# Editing a minibinder against primosomal replication protein N

Target, primosomal replication protein N from Rhodocyclales: MITERVGDTGTQTIVDNALRITGCLYERDALRMTPARIPVLSFKLRHQSVQRELEVERNVSCELSVMAMGPLAQQLAATPLGVLMVVEGFLTARSLKNQNPVLHVQKYELLAQAQ

Starting binder: GQGPSDAEKAVVIARAKRQWDANFEQWLASLIETFGPLSDEEIAAYKQAYDELFEEYTADYRAS

Backbone model:
Amino acid sequence: MITERVGDTGTQTIVDNALRITGCLYERDALRMTPARIPVLSFKLRHQSVQRELEVERNVSCELSVMAMGPLAQQLAATPLGVLMVVEGFLTARSLKNQNPVLHVQKYELLAQAQ
Amino acid sequence: GQGPSDAEKAVVIARAKRQWDANFEQWLASLIETFGPLSDEEIAAYKQAYDELFEEYTADYRAS
Repeated sequence: MITERVGDTGTQTIVDNALRITGCLYERDALRMTPARIPVLSFKLRHQSVQRELEVERNVSCELSVMAMGPLAQQLAATPLGVLMVVEGFLTARSLKNQNPVLHVQKYELLAQAQ
Repeated sequence: GQGPSDAEKAVVIARAKRQWDANFEQWLASLIETFGPLSDEEIAAYKQAYDELFEEYTADYRAS
């Protein structure tokens, strides 16, 4: 029996869109509910680190818009501002016309206090 | 200029919807992995919420 090759059929090919980033929970909107009573939370994640680029260390910082749904949103709405966390998820545009990226949370982990 | 025709909008929205539905399946799988199995009713509620968010996601494009 020959193993089926999916890519040749032009069906759902999943390419990489995974972001794992550490930051502090910063600036959080009020938790809102959809008509289906599913919680949705938008917040900012503030990142600061040292990275290497061509053997040169660079201090880097940015803020990233983040959105969580369901139980994750409920948990994050109750998390104190400033908490350090690792967030994993995928990026998509804020809207079909607004290409600014938003990180949609799949997982997160709260970290011990960082200096 | 002028924006896309209704037919062009429909093609773009349909493509975005296929991606959105795939994202829902991935998100749902992660939720189940984290919090355990969900009932059919809970899954339907999450799907409805995701569809409502899709309408928000496409609203500015539909209006263009």

All structures and binding outcomes here are computational predictions, and none has been measured.

## Candidate 1

What happens when the binder takes Ala49 to Arg and Glu52 to Ala? The calculation disfavors the pair. In the parent sequence, the best design so far, these helix 2 residues rest on the target: Ala49 on Thr34 and Ile38, Glu52 on Pro35. The candidate has no reliable pose, so its contacts cannot explain the loss.

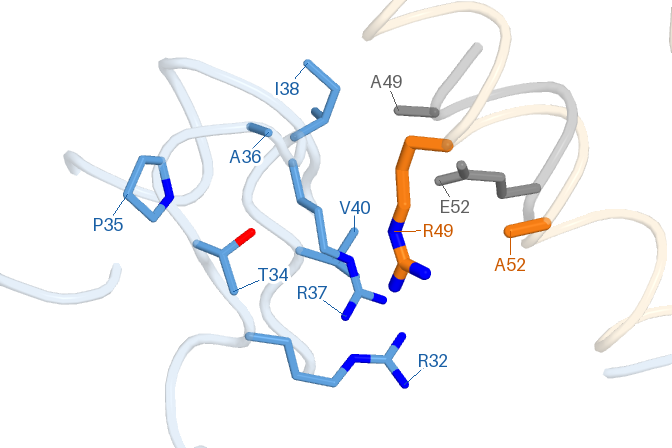
Ala49 to Arg and Glu52 to Ala near target Thr34, Pro35 and Ile38, with old side chains gray, new ones orange and target residues blue. These views use one predicted model apiece and draw its polar contacts as dashes; the text goes by what most predictions agree on, which may be fewer bonds.

## Candidate 2

How does Ala45 to Leu fare in binder helix 2? Predicted binding is about the same, and the parent sequence stays. Either side chain only grazes target Ala36 and Ile38, so the extra bulk seems to find little to grip.

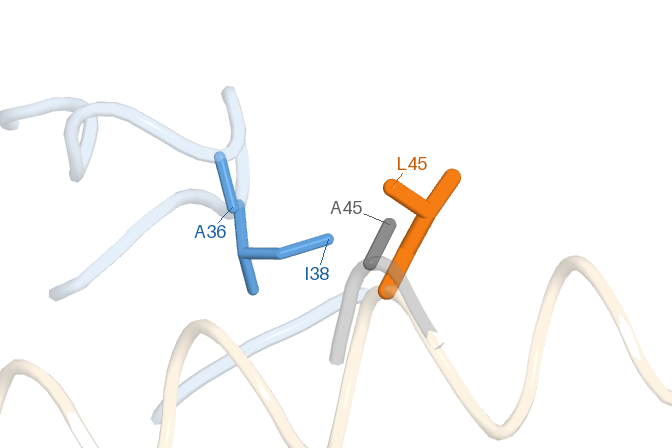
Ala45 to Leu beside target Ala36 and Ile38.

## Candidate 3

What does Leu31 to Met do in binder helix 1? It is predicted to stabilize the complex and is carried forward. Leucine lies against Pro71 of a target helix, while methionine also meets Leu72. A longer, unbranched side chain probably reaches this surface more easily.

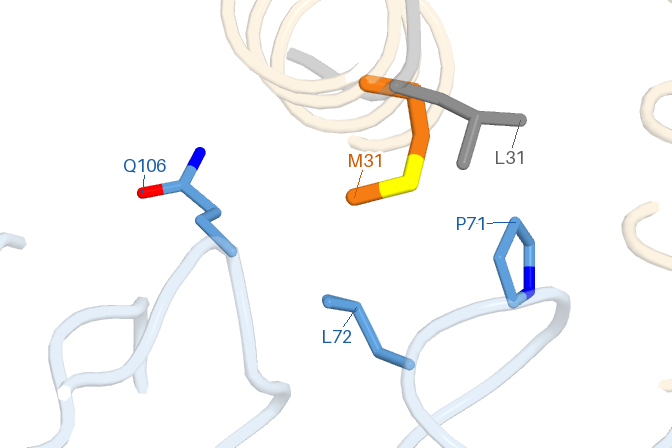
Leu31 to Met near target Pro71 and Leu72.

## Candidate 4

What follows from Glu25 to Pro with Asp60 to Ala? By the model, this binder is far less likely to bind, and no dependable pose emerges. Glu25 has no lasting target contact, but proline could disrupt helix 1. In helix 2, Asp60 hydrogen-bonds to target Ser95 and the Lys97 backbone, which alanine's side chain cannot do. Either edit could be responsible.

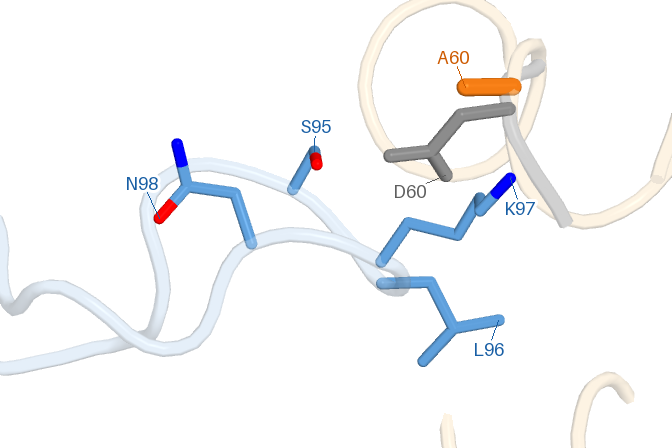
Asp60 to Ala beside target Ser95 and Lys97.

## Candidate 5

What is the effect of Ser30 to Gly in binder helix 1? The edit is predicted to destabilize the complex. Serine sits against target Gln106 and hydrogen-bonds to its backbone, whereas glycine keeps no steady contact. Losing the hydroxyl probably matters, and glycine may also loosen the helix.

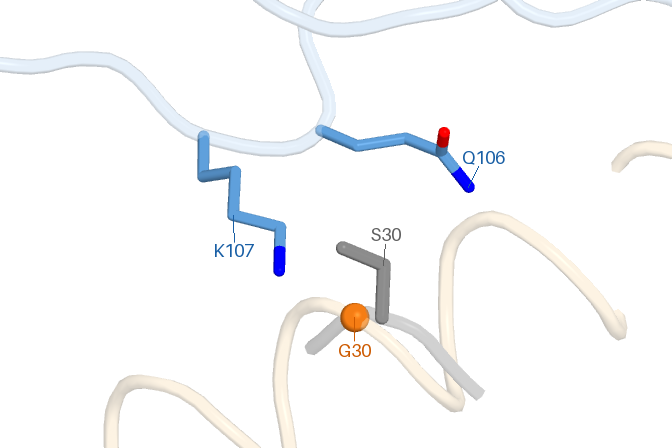
Ser30 to Gly beside target Gln106.

## Candidate 6

How do Tyr50 to Lys and Leu53 to Phe fare in binder helix 2? They are disfavored by the calculation. Lysine gives up tyrosine's packing on target Met69. Phenylalanine keeps leucine's contact with target Val40 and adds Arg32, Thr34, Met67 and Met69, while binder Tyr46 shifts from target Pro71 to Gly70. A charge may suit this nonpolar patch poorly, or the larger ring may crowd it.

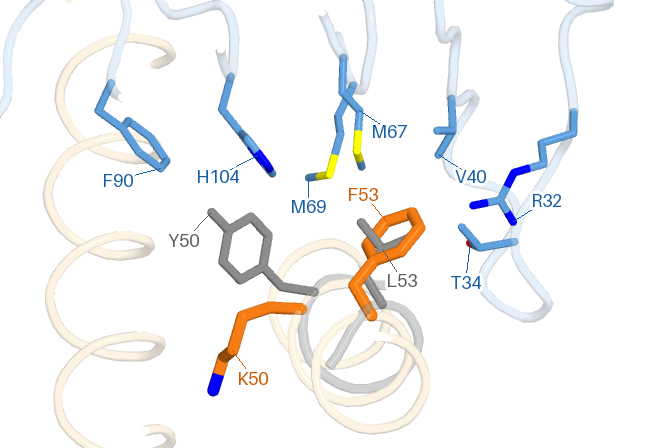
Tyr50 to Lys and Leu53 to Phe near target Val40, Met67 and Met69.

## Candidate 7

What about Met31 to Gln with Ala49 to Gly? Predicted binding hardly changes, so neither edit is kept. Gln31 leaves target Pro71, stays on Leu72 and hydrogen-bonds to the Gln106 backbone. Gly49 only brushes target Thr34 and Ile38, where alanine packed, while binder Glu52 gains packing on target Thr34 and binder Leu53 on Met69. Gains and losses may cancel.

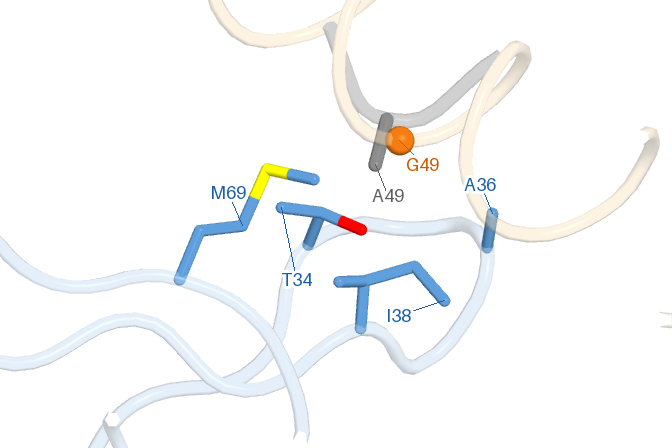
Ala49 to Gly near target Thr34 and Ile38.

## Candidate 8

How does the binder respond to Thr34 to Asn and Glu52 to Lys? It is less likely to bind, by the model. In helix 1, threonine scarcely meets target Gln106, whereas asparagine bonds to its backbone and packs against Lys107. Binder Leu53 also picks up target Met69. However, Lys52 loses glutamate's packing on target Pro35 and its hydrogen bonds to target Thr34 and the Ala36 backbone. Lysine's amine cannot accept such bonds, which may outweigh the gains.

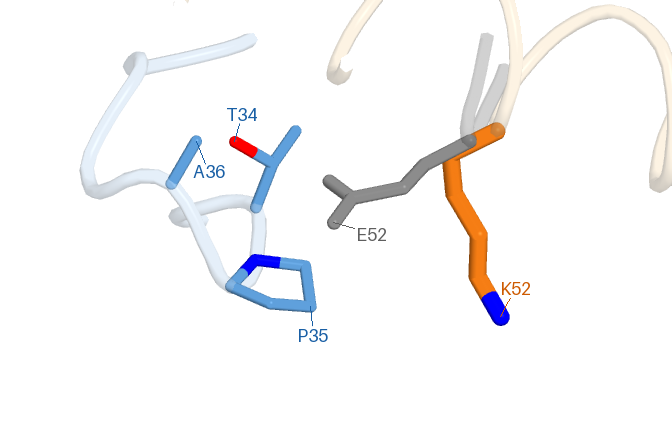
Glu52 to Lys near target Thr34, Pro35 and Ala36.

## Candidate 9

What comes of Trp27 to His with Tyr61 to Asp? The calculation strongly disfavors them and gives no trustworthy pose. In the parent sequence, Trp27 of helix 1 covers target Met69, and Tyr61 of helix 2 lies on target Leu96 and Lys97. Smaller, more polar replacements plausibly weaken that packing, though their effects cannot be separated.

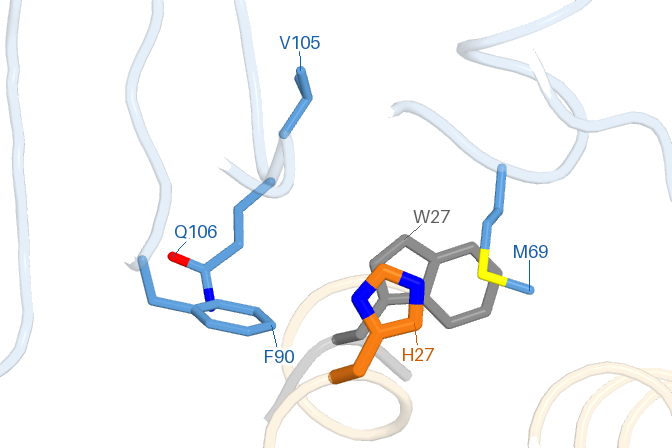
Trp27 to His near target Met69 and Phe90.

## Candidate 10

What does Glu52 to Asp do in the binder? Destabilization of the complex is predicted. Aspartate keeps the charge, the packing on target Pro35 and the bond to the Ala36 backbone, but loses the hydrogen bond to target Thr34. Being a carbon shorter, it probably cannot span the whole site.

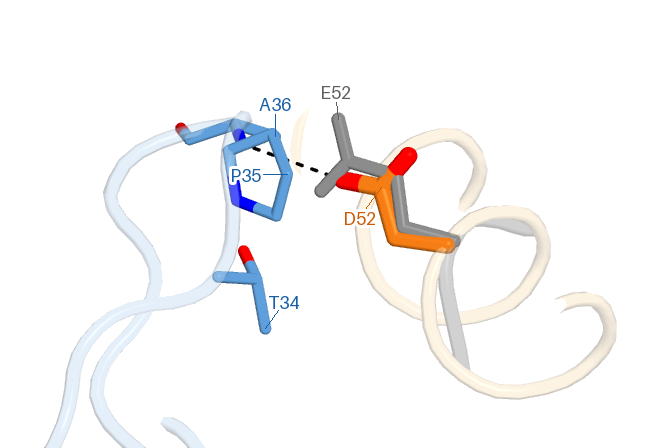
Glu52 to Asp beside target Thr34, Pro35 and Ala36.

## Candidate 11

How do Met31 to Gln and Ala45 to Leu work together? The calculation favors this binder, which becomes the parent sequence. Gln31 trades packing on target Pro71 and Leu72 for a hydrogen bond to the Gln106 backbone. Leu45, like alanine, only skims target Ala36 and Ile38. Since Leu45 alone was neutral earlier, the new bond is a plausible explanation, but Gln31 has not been tried alone.

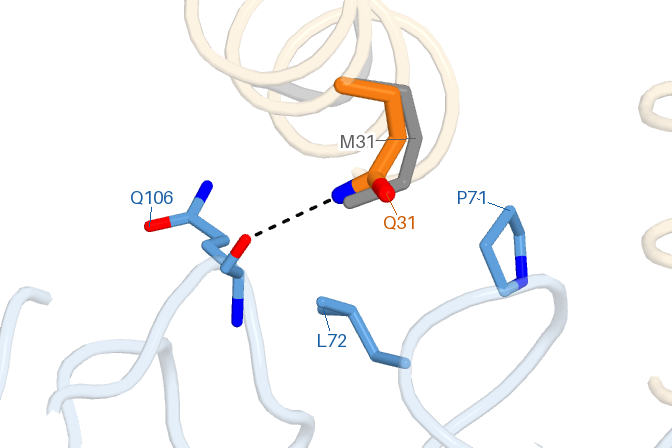
Met31 to Gln near target Pro71, Leu72 and Gln106.

## Candidate 12

What happens with Phe35 to Leu and Leu53 to Ile? The pair is predicted to destabilize the complex greatly. In binder helix 1, Leu35 keeps phenylalanine's contact with target Pro71 but loses Leu72. Ile53 merely grazes target Val40, where leucine packed. Both replacements are nonpolar, which suggests that size and branching matter at one or both sites.

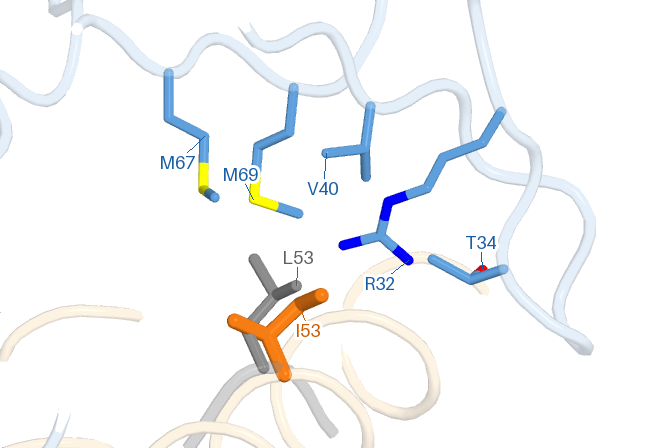
Leu53 to Ile near target Arg32, Thr34 and Val40.

## Candidate 13

How does Tyr57 to Thr fare in binder helix 2? The model makes it less likely to bind. The backbone-to-backbone hydrogen bond with target Leu96 survives, but the ring's packing along Ala93, Arg94, Ser95 and Leu96 disappears. Binder Trp20 gains contact with target His104, apparently too little to replace that broad aromatic surface.

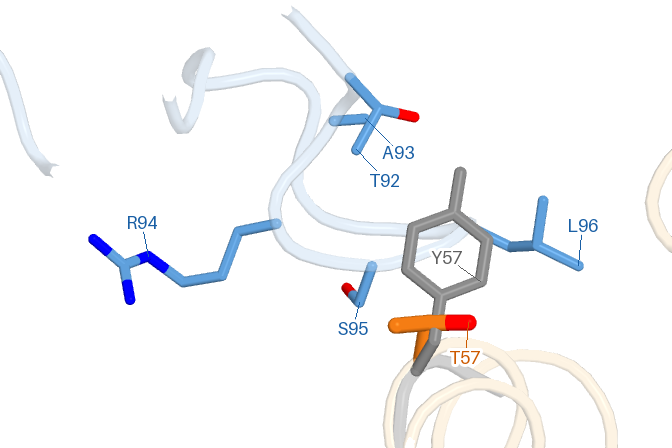
Tyr57 to Thr along target Ala93 through Leu96.

## Candidate 14

What does Glu52 to Ala do on its own? It is strongly disfavored by the calculation. Alanine loses the hydrogen bonds to target Thr34 and the Ala36 backbone and hardly reaches Pro35. Binder Gln48 also leaves target Ala36, although Gln31 gains Leu72. Together with the aspartate result, this suggests that both glutamate's carboxylate and its length matter.

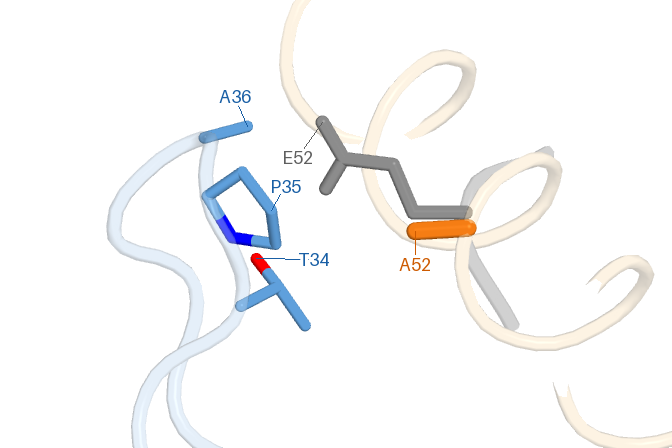
Glu52 to Ala beside target Thr34, Pro35 and Ala36.

## Candidate 15

What follows from Gln31 to Asn with Asp60 to Lys? This binder is much less likely to bind, by the model. The shorter Asn31 loses the bond to the target's Gln106 backbone and just brushes Pro71. Lys60 still rests on target Lys97, placing like charges close together, but loses aspartate's bonds to Ser95 and the Lys97 backbone. Binder Phe35 adds contact with target Gln75. The loss could come from either edit.

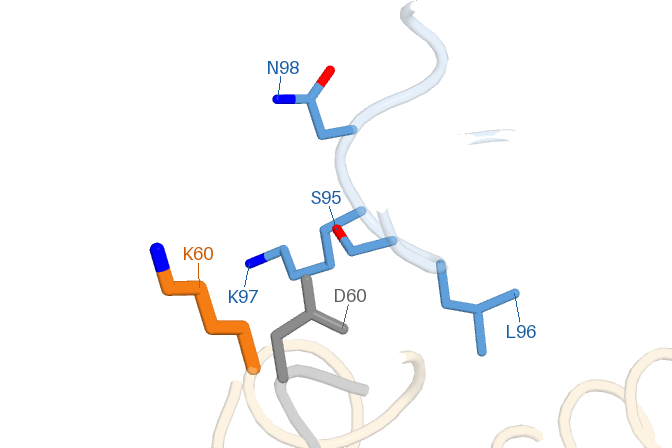
Asp60 to Lys beside target Ser95 and Lys97.

## Candidate 16

What is the effect of Gln26 to Asn in binder helix 1? It is predicted to destabilize the complex. The backbone of Gln26 hydrogen-bonds to target Gln106, whereas Asn26 makes only glancing contact. Asparagine has the same backbone atoms, so the effect is probably indirect, perhaps a shift in how the helix sits.

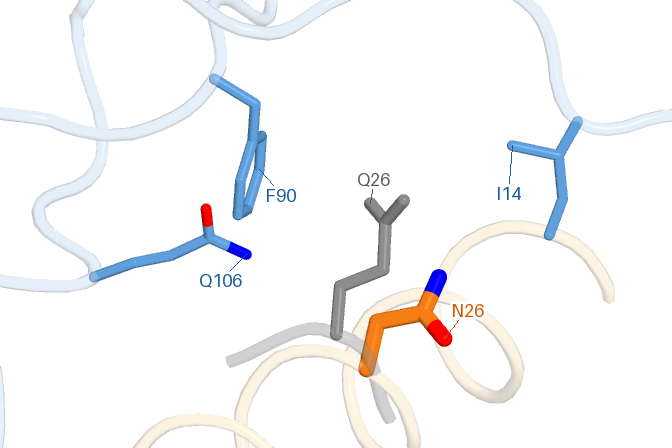
Gln26 to Asn near target Phe90 and Gln106.

## Candidate 17

How do Phe35 to Met and Asp60 to Ser fare in the binder? The calculation strongly disfavors the combination. Met35 preserves the packing on target Pro71 and Leu72, while Ser60 loses aspartate's hydrogen bonds and only skims target Ser95 and Lys97. The contacts point toward position 60, though losing the aromatic ring may also contribute.

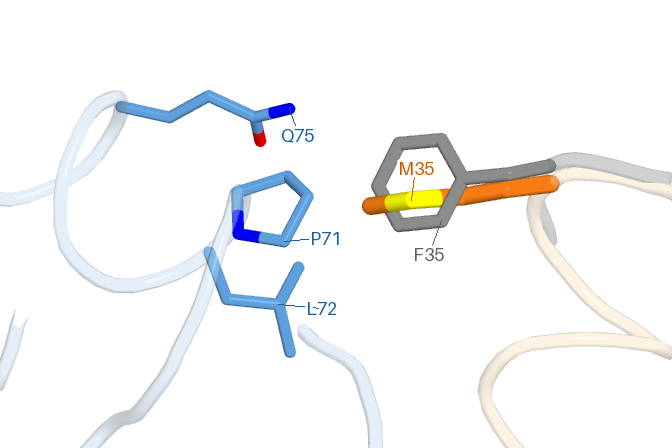
Phe35 to Met near target Pro71 and Leu72.

## Candidate 18

What comes of Gln26 to Arg with Glu42 to Arg? The pair is predicted to stabilize the complex and is kept. Arg26 retains the backbone bond to target Gln106, packs against Phe90 and hydrogen-bonds to the Asn17 backbone. Binder Gln31 gains packing on target Leu72. In helix 2, Arg42 brushes target Ile38, where glutamate had no steady contact. The long reach of Arg26 may explain the gain, but neither edit is tested alone.

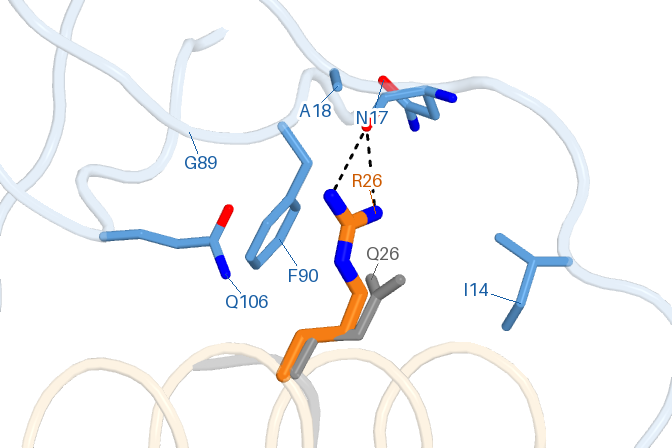
Gln26 to Arg near target Asn17, Phe90 and Gln106.

## What the target wants from a binder

Candidate 18 is the best overall and is predicted to be far more likely to bind than the starting design. It carries Gln26 to Arg, Leu31 to Gln (by way of Met), Glu42 to Arg and Ala45 to Leu.

Final binder: GQGPSDAEKAVVIARAKRQWDANFERWLASQIETFGPLSDERIALYKQAYDELFEEYTADYRAS

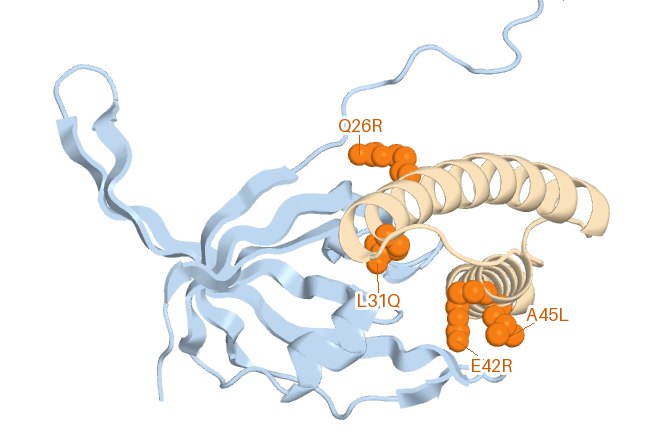
The final complex, with the target pale blue, the binder pale orange and side chains that differ from the start as orange spheres.

On binder helix 1, the predictions favor polar side chains that reach the target's backbone: Ser30 and Gln31 for Gln106, and Arg26 for Asn17. Beside them, Trp27 covers target Met69, and Phe35 covers Pro71 and Leu72.

On helix 2, they favor a full-length glutamate at 52 for target Thr34 through Ala36, and the large ring of Tyr57 along Ala93 through Leu96. Binder Glu56 forms a salt bridge with target Arg32, though it is never varied. Evidence from paired edits supports keeping Asp60 for target Ser95 and Lys97, Tyr50 for Met69, Leu53 for Val40 and Tyr61 for Leu96 and Lys97.

The predictions argue against shortening binder residues 26, 30, 52 or 57. Less certainly, they also disfavor removing the acid at 60, replacing the other interface aromatics, or putting proline in helix 1.